Student: The target is a bacterial hemerythrin-like domain-containing protein: MARRHESLILLSHGHHHGLVLSLRVRRAFARGSPDADELRELARAVVVFFESDLVRHFAAEEEGLFPIMEANLGRLSLIEELREEHSRFRAWVEELRRLMKTDASAETLQAFGALLHDHIRKEERVLFPIFEQRMPPEEARRAGEAIARRLAVLSPRDGG

The starting design is a 66-residue minibinder: SDEEYLKLIIELLKEEAIEGAKTFKDPQDAMNDLLDQNGDFWDFGKEKFGLTDDELLKKVIEAMKQ

A model of the two together, with the target as the first chain:
């Protein structure tokens, strides 16, 4: 029951984890304003997820997927947008580390959760179909290998 | 718990279905996208609860009516 192109499936696993985190953040604010303990816990969850997942995910995209797509398909404004959004996530996480209990932290968490959802949807609904429809098969395989190598470099391959 | 996680993914799939309906003009394209984009969540329902994609989708549709 594979739903996604095999070269992209490892990225999609990370996207699914990110969608769950985004939902947790967005639900917390939908239920009313989180108190200081809830804000601290959400900020900690975002920072932990960023460091354990998104850093590697963004590296695999920025160093593997995006350059190979650009080499085959040319410059895409969508990829420029996605790179800028990666920079915004990095900046917000840095702010969250410093300002865990302020009103700025609440706005930053809301912005992070909302943009993470939209960012993942853009990749899954726009970028990945472009890859699937337009990349030559050999280049798609090469991108998948580059993605896998980048994700493996930052973690032990023999987890079990 | 697996039950709590199932509730989260149903809510998430509901959101994705609503956004897909806004994104795609053809309802079949929106449905194919929902199935294609969320593989881990469909797989979770099957592996942990024995739910087919149709059975989990039915739960998503019921959640949309609430």
């Amino acid at each position: 029951m594979a739903r996604r192109h095999e070269s992209l499936i490892l990225l999609s696993h990370g996207h699914h984890h990110g969608l769950v985190l985004s939902l947790r953040v967005r639900r917390a604010f939908a239920r009313g304003s989180p108190d200081a303990d809830e804000l601290r816990e959400l900020a900690r969850a975002v920072v932990v997820f960023f460091e354990s997942d998104l850093v590697r995910h963004f590296a695999a995209e920025e160093e593997g997927l995006f350059p190979i797509m650009e080499a085959n398909l040319g410059r895409l404004s969508l990829i420029e947008e996605l790179r800028e959004e990666h920079s915004r996530f990095r900046a917000w996480v840095e702010e969250l580390r410093r300002l865990m209990k302020t009103d700025a932290s609440a706005e930053t968490l809301q912005a992070f959760g909302a943009l993470l959802h939209d960012h993942i949807r853009k990749e899954e609904r726009v970028l990945f179909p472009i890859f699937e429809q337009r990349m030559p098969p050999e280049e798609a395989r090469r991108a998948g290998e580059a993605i896998a190598r980048r994700l493996a470099v930052l973690s032990p391959r023999d987890g079990g | 718990s697996d039950e709590e996680y199932l509730k989260l993914i149903i809510e998430l799939l509901k959101e994705e279905a609503i956004e897909g309906a806004k994104t795609f003009k053809d309802p079949q394209d929106a449905m194919n996208d929902l199935l294609d984009q969320n593989g881990d969540f469909w797989d979770f329902g099957k592996e942990k609860f024995g739910l087919t994609d149709d059975e989990l989708l039915k739960k998503v549709i019921e959640a949309m009516k609430q």

Where do they meet?

Tutor: Binder helices 1 and 2 lie against a mostly helical site. The target offers a hydrophobic patch (L19, V20, L23), histidines (H13, H16, H17), many arginines, the acidic E124 and E132, and an N-terminal loop, M1 to R4. All structures and outcomes here are predictions, with no affinity measurements behind them.

Student: In binder helix 2, D36 grazes target R3 and R4, while F41 rests on H16 and V20. What do D36K and F41M do together?

Tutor: The modelled interface improves greatly, and this mutant becomes the reference. K36 contacts target A2 and R4 and forms a salt bridge with E132, which may outweigh the like charge of R4. M41 lies against target H16 and L19, and binder Y5 and L8 gain contacts. Neither change can take sole credit.

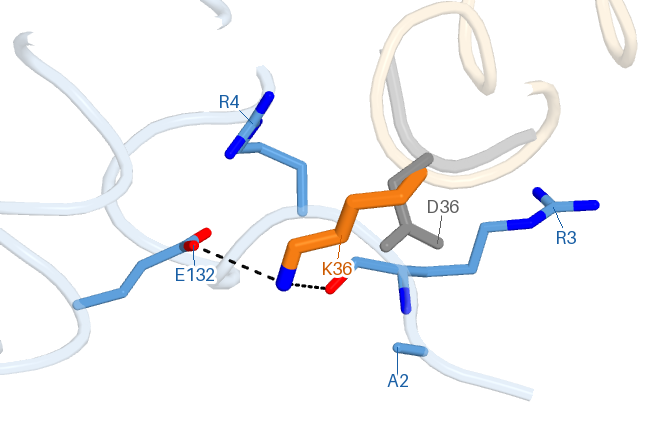
D36K beside target A2, R3, R4 and E132, with the old side chain gray, the new orange and target residues blue. Dashes in these pictures mark polar contacts in a single prediction; a bond that most other predictions lack is treated as absent in the text.

Student: Binder D40 touches target S12 and hydrogen-bonds to H13 and H16. What about D40G?

Tutor: The modelled interface deteriorates. Glycine hardly reaches those histidines, a likely cause, and binder D43 loses its salt bridge to target R3.

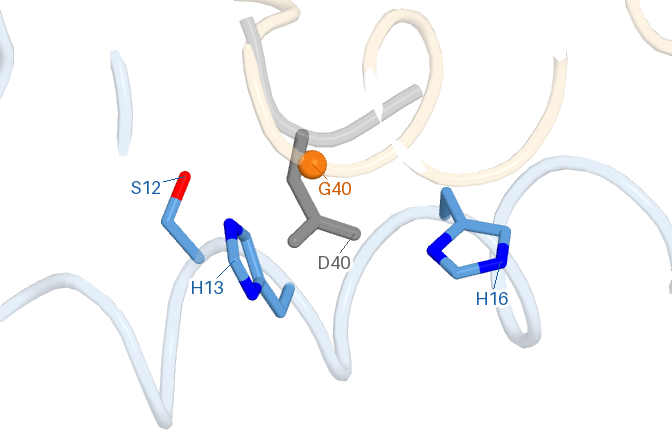
D40G with target S12, H13 and H16.

Student: And N32D, where the helix 2 asparagine just brushes target A2?

Tutor: The modelled interface holds steady, so the reference stays. D32 sits more snugly against A2, apparently to little effect.

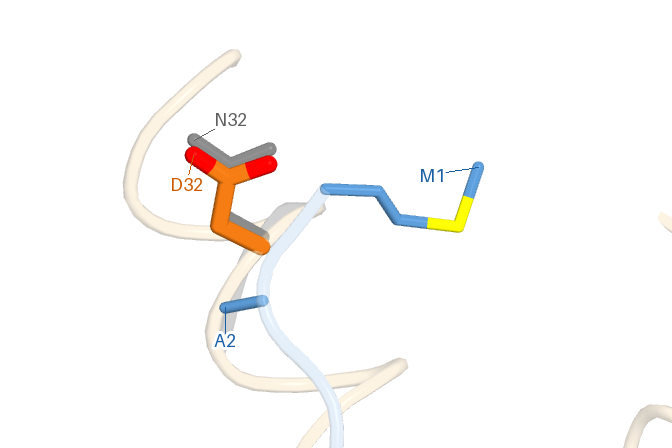
N32D near target M1 and A2.

Student: In helix 1, L12 covers target L19, V20 and L23, and E16 pairs with R121 and R125. What follows from L12P with E16P?

Tutor: A severe deterioration of the modelled interface, with no reliable placement of the binder. Prolines lack the backbone hydrogen that helices depend on, so they probably disrupt this one.

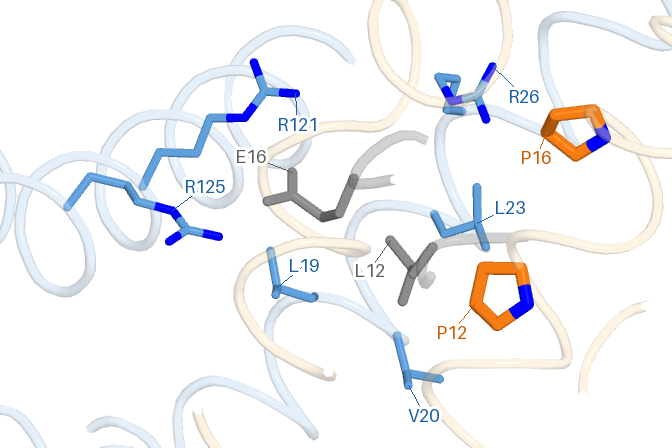
L12P and E16P with target L19, V20, L23, R26, R121 and R125.

Student: Also in helix 1, Y5 touches target V20 and hydrogen-bonds to H16 and H17, while E15 pairs with R26. How does Y5A with E15K fare?

Tutor: The modelled interface deteriorates sharply, leaving the binding position uncertain. Removing the ring and putting a positive charge near R26 could both contribute.

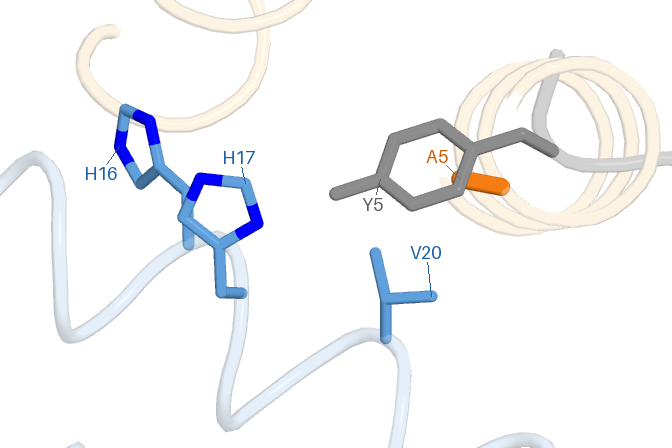
Y5A with target H16, H17 and V20.

Student: G39 in helix 2 scarcely meets target R3. What does G39V do?

Tutor: It makes the modelled interface deteriorate greatly. Valine presses against R3, while binder M41 leaves target L19. The added bulk may shift the helix.

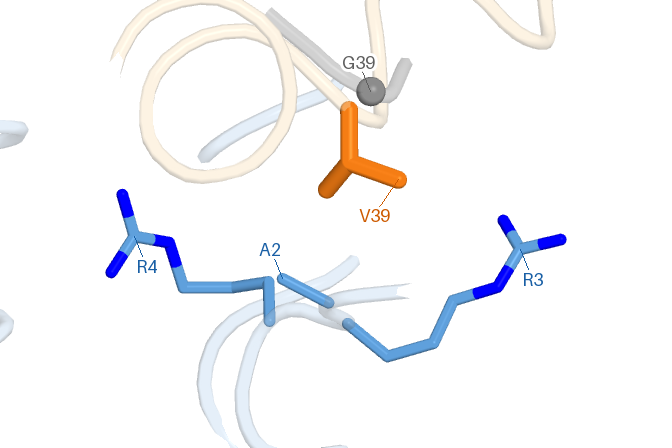
G39V beside target A2, R3 and R4.

Student: What about K36F, replacing the lysine that contacts target A2, R4 and E132?

Tutor: The modelled interface deteriorates. Phenylalanine touches all of these, plus R3, but cannot form the salt bridge, suggesting that charge pairing matters more than bulk here.

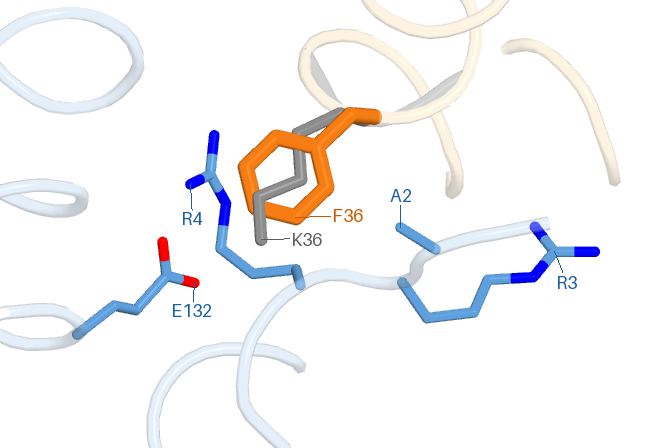
K36F with target A2, R3, R4 and E132.

Student: Binder Y5 bonds to target H16 and H17, and W42 in helix 2 skims R3. What happens with Y5F and W42D?

Tutor: The modelled interface deteriorates badly, and no dependable arrangement emerges. The tyrosine hydroxyl is gone, and losing tryptophan might also unsettle the binder's own fold.

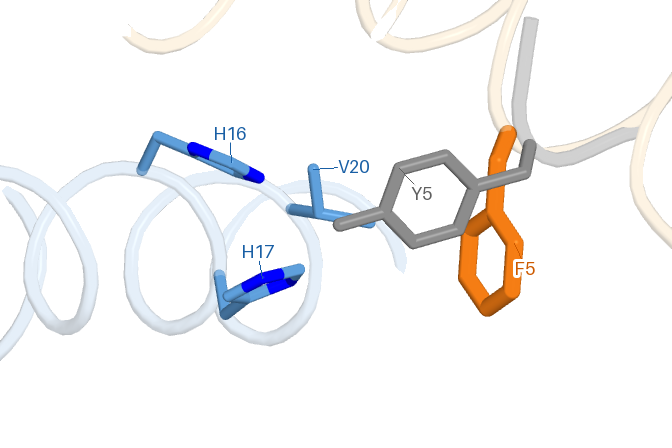
Y5F, laid onto the reference's pose, with target H16, H17 and V20.

Student: L35 in helix 2 lightly touches target A2 and R3. Suppose L35A accompanies D40G, which removes the aspartate bonded to H13 and H16?

Tutor: The deterioration of the modelled interface is large. A35 meets target M1, G40 only grazes H16, and binder L8, Q37 and F44 lose contacts. D40G alone costs less, so L35A seems to add harm in this combination.

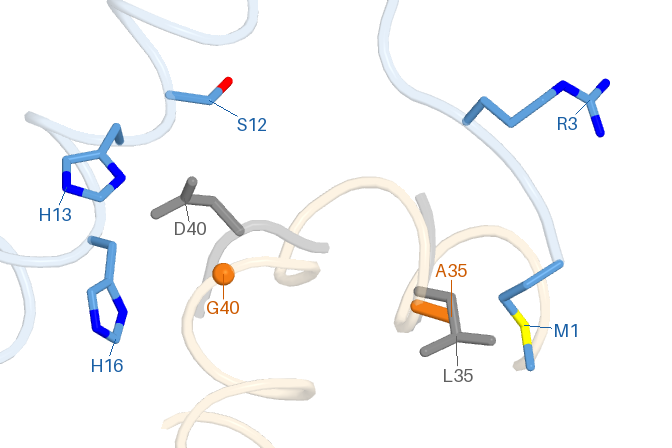
D40G and L35A with target M1, R3, S12, H13 and H16.

Student: And Y5F with D40H, changing both residues that hydrogen-bond to the target's histidine cluster?

Tutor: The modelled interface deteriorates steeply. F5 still touches target V20, and H40 touches S12 and H13, but their hydrogen bonds vanish, plausibly leaving the cluster poorly anchored.

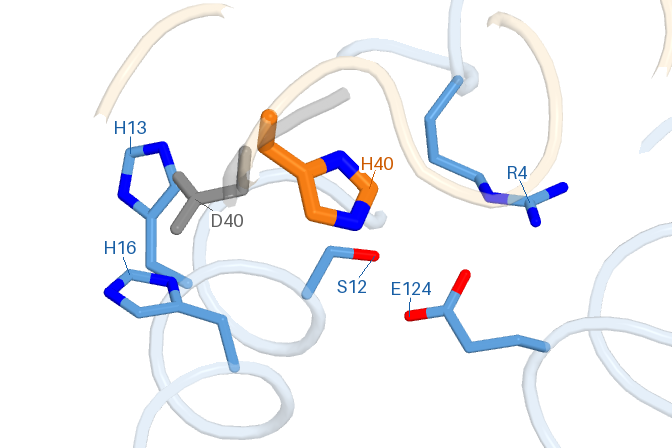
D40H with target R4, S12, H13, H16 and E124.

Student: How about D40Y alone, at that position facing target S12, H13 and H16?

Tutor: The modelled interface is essentially unchanged, and the reference keeps D40. Tyrosine lies against H13 and H16, and binder I9 reaches H16, though Y5 and F44 lose target H17. Packing can apparently substitute for the aspartate's hydrogen bonds.

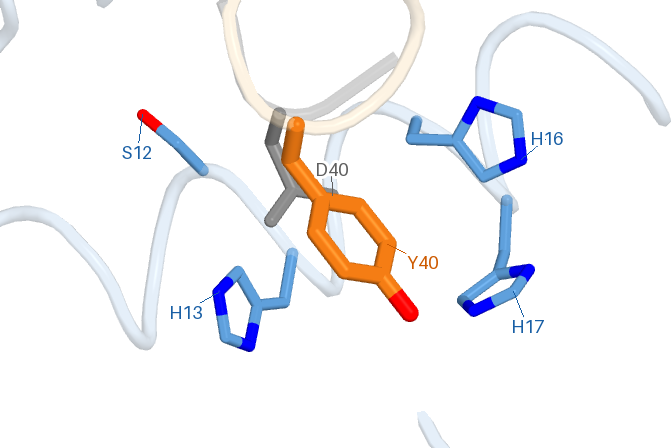
D40Y with target S12, H13, H16 and H17.

Student: Binder Y5 contacts target H16, H17 and V20, and L12 sits on the hydrophobic patch. What comes of Y5G with L12F?

Tutor: The modelled interface deteriorates drastically, with no trustworthy pose to inspect. Glycine removes the tyrosine side chain and phenylalanine may crowd the patch, but their effects cannot be separated.

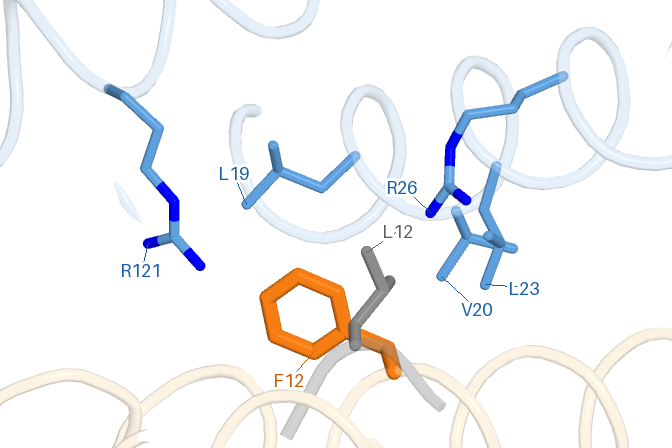
L12F with target L19, V20, L23, R26 and R121.

Student: What about L35V, given that leucine's faint contact with target A2 and R3?

Tutor: It leaves the modelled interface about level and is not carried forward. Valine meets target M1, while binder L8, D40 and F44 shed some packing, evidently at little net cost.

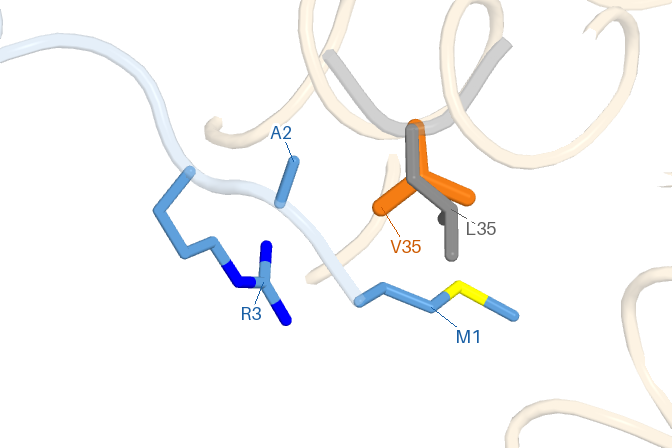
L35V near target M1, A2 and R3.

Student: And L12T, where leucine spans target L19, V20 and L23?

Tutor: The modelled interface deteriorates. Threonine reaches only L19, and is probably too short and polar to cover the patch.

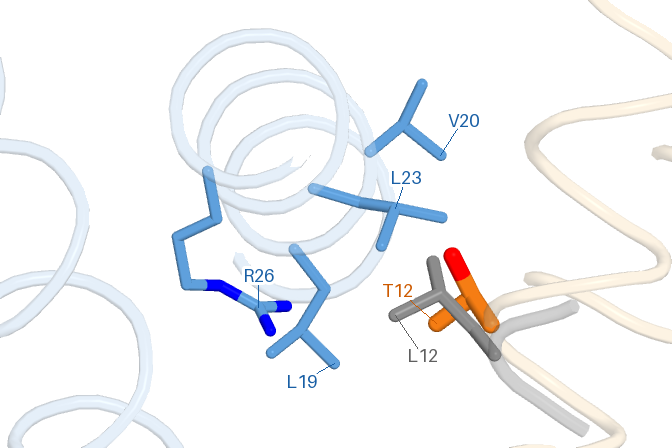
L12T with target L19, V20, L23 and R26.

Student: What does L12M do on that same patch?

Tutor: Here the modelled interface deteriorates greatly. Methionine keeps target L19 and L23 but misses V20, and binder L8 loses target R24. Leucine's branched shape may matter, though these contacts do not explain why methionine fares worse than threonine.

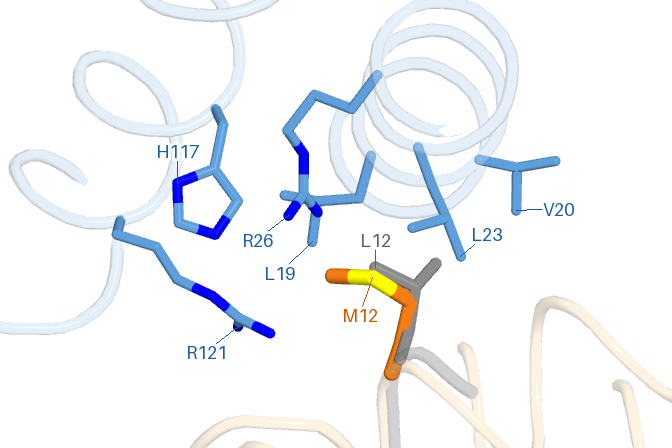
L12M with target L19, V20, L23, R26, H117 and R121.

Student: What about Y5F by itself, at the tyrosine contacting target H16, H17 and V20?

Tutor: The modelled interface deteriorates. The ring stays on V20 without the histidine hydrogen bonds, which points to a role for the hydroxyl. The larger losses alongside W42D or D40H suggest those changes add damage.

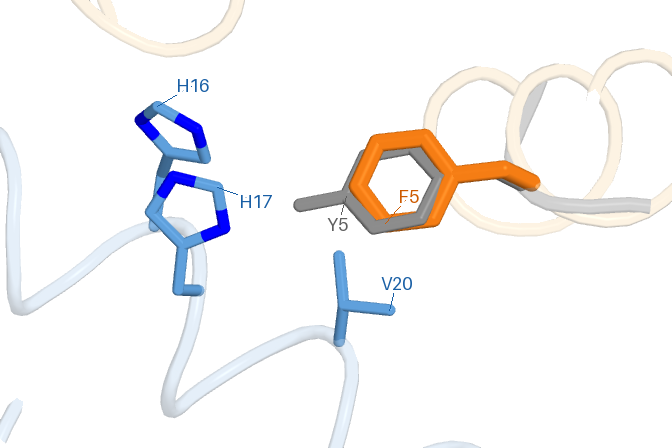
Y5F with target H16, H17 and V20.

Student: L8 in helix 1 lies against target V20, L23, R24 and R27, and binder K36 pairs with E132. How does L8A with K36D turn out?

Tutor: With this pair, the modelled interface deteriorates. A8 retains only V20, and D36 merely brushes target R4. Reduced packing and the missing salt bridge may share the blame.

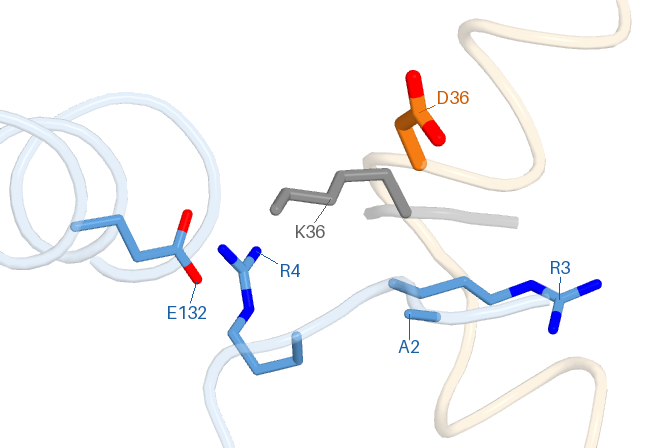
K36D with target A2, R3, R4 and E132.

Student: Q37 in helix 2 hydrogen-bonds to target R4. What does Q37H do?

Tutor: The modelled interface improves, making this mutant the reference. Histidine keeps the R4 bond, adds a hydrogen bond to the backbone of target E124 and rests against R125. Its flat, polar ring seems suited to bonding and packing at once.

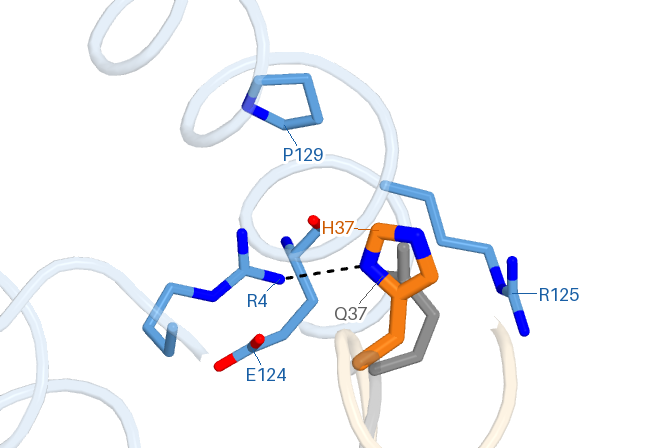
Q37H with target R4, E124, R125 and P129.

Student: F44 in helix 2 rests on target H16 and H17. What about F44W?

Tutor: There is no appreciable shift in the modelled interface, so F44 stays. Tryptophan contacts only H16, and its larger ring appears to offer no advantage.

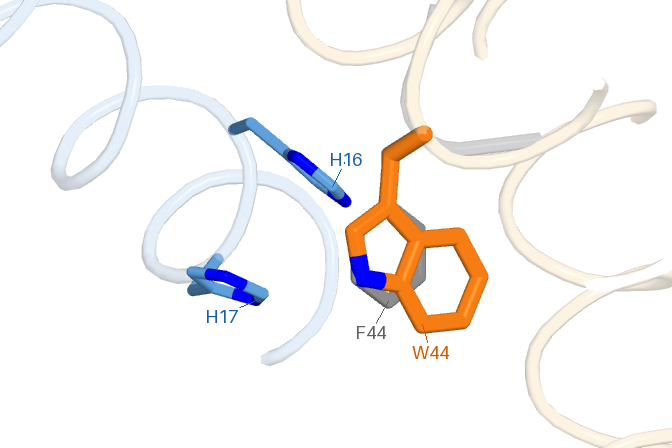
F44W with target H16 and H17.

Student: Which design comes out best overall?

Tutor: The one carrying D36K, Q37H and F41M, whose modelled interface is confidently predicted and greatly improved over the start: SDEEYLKLIIELLKEEAIEGAKTFKDPQDAMNDLLKHNGDMWDFGKEKFGLTDDELLKKVIEAMKQ

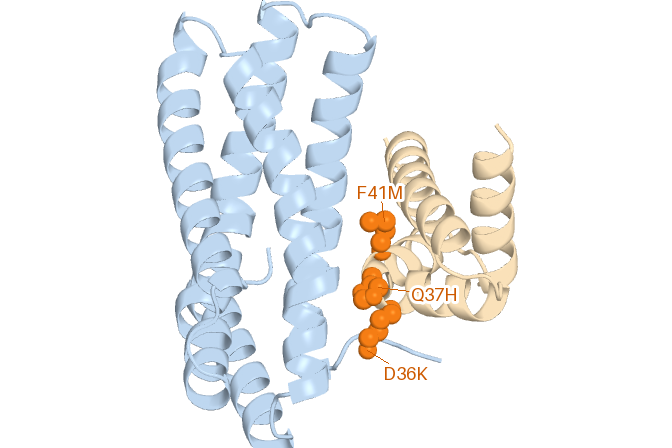
The final complex, with the target pale blue, the binder pale orange and side chains that differ from the start as orange spheres.

Student: So what does this target want from a binder?

Tutor: On binder helix 1, the predictions favor tyrosine at 5, bonding to target H16 and H17, and leucine at 12, covering the hydrophobic patch alongside L8. Binder E4, E11, E15 and E16, with D33 and D43 on helix 2, pair with the surrounding arginines, although none is tested alone.

On helix 2, they favor lysine at 36 for target E132, histidine at 37 for R4, E124 and R125, and a side chain at 40 that engages both H13 and H16, as aspartate or tyrosine does. Binder M41 packs against H16 and L19, but its own contribution is unresolved. Positions 32, 35 and 44 tolerate the conservative changes tried.

The predictions argue against removing the hydroxyl at 5, the positive charge at 36 or the side chain at 40. They also disfavor valine in place of G39, prolines within helix 1, and replacing L12, even with a residue as similar as methionine.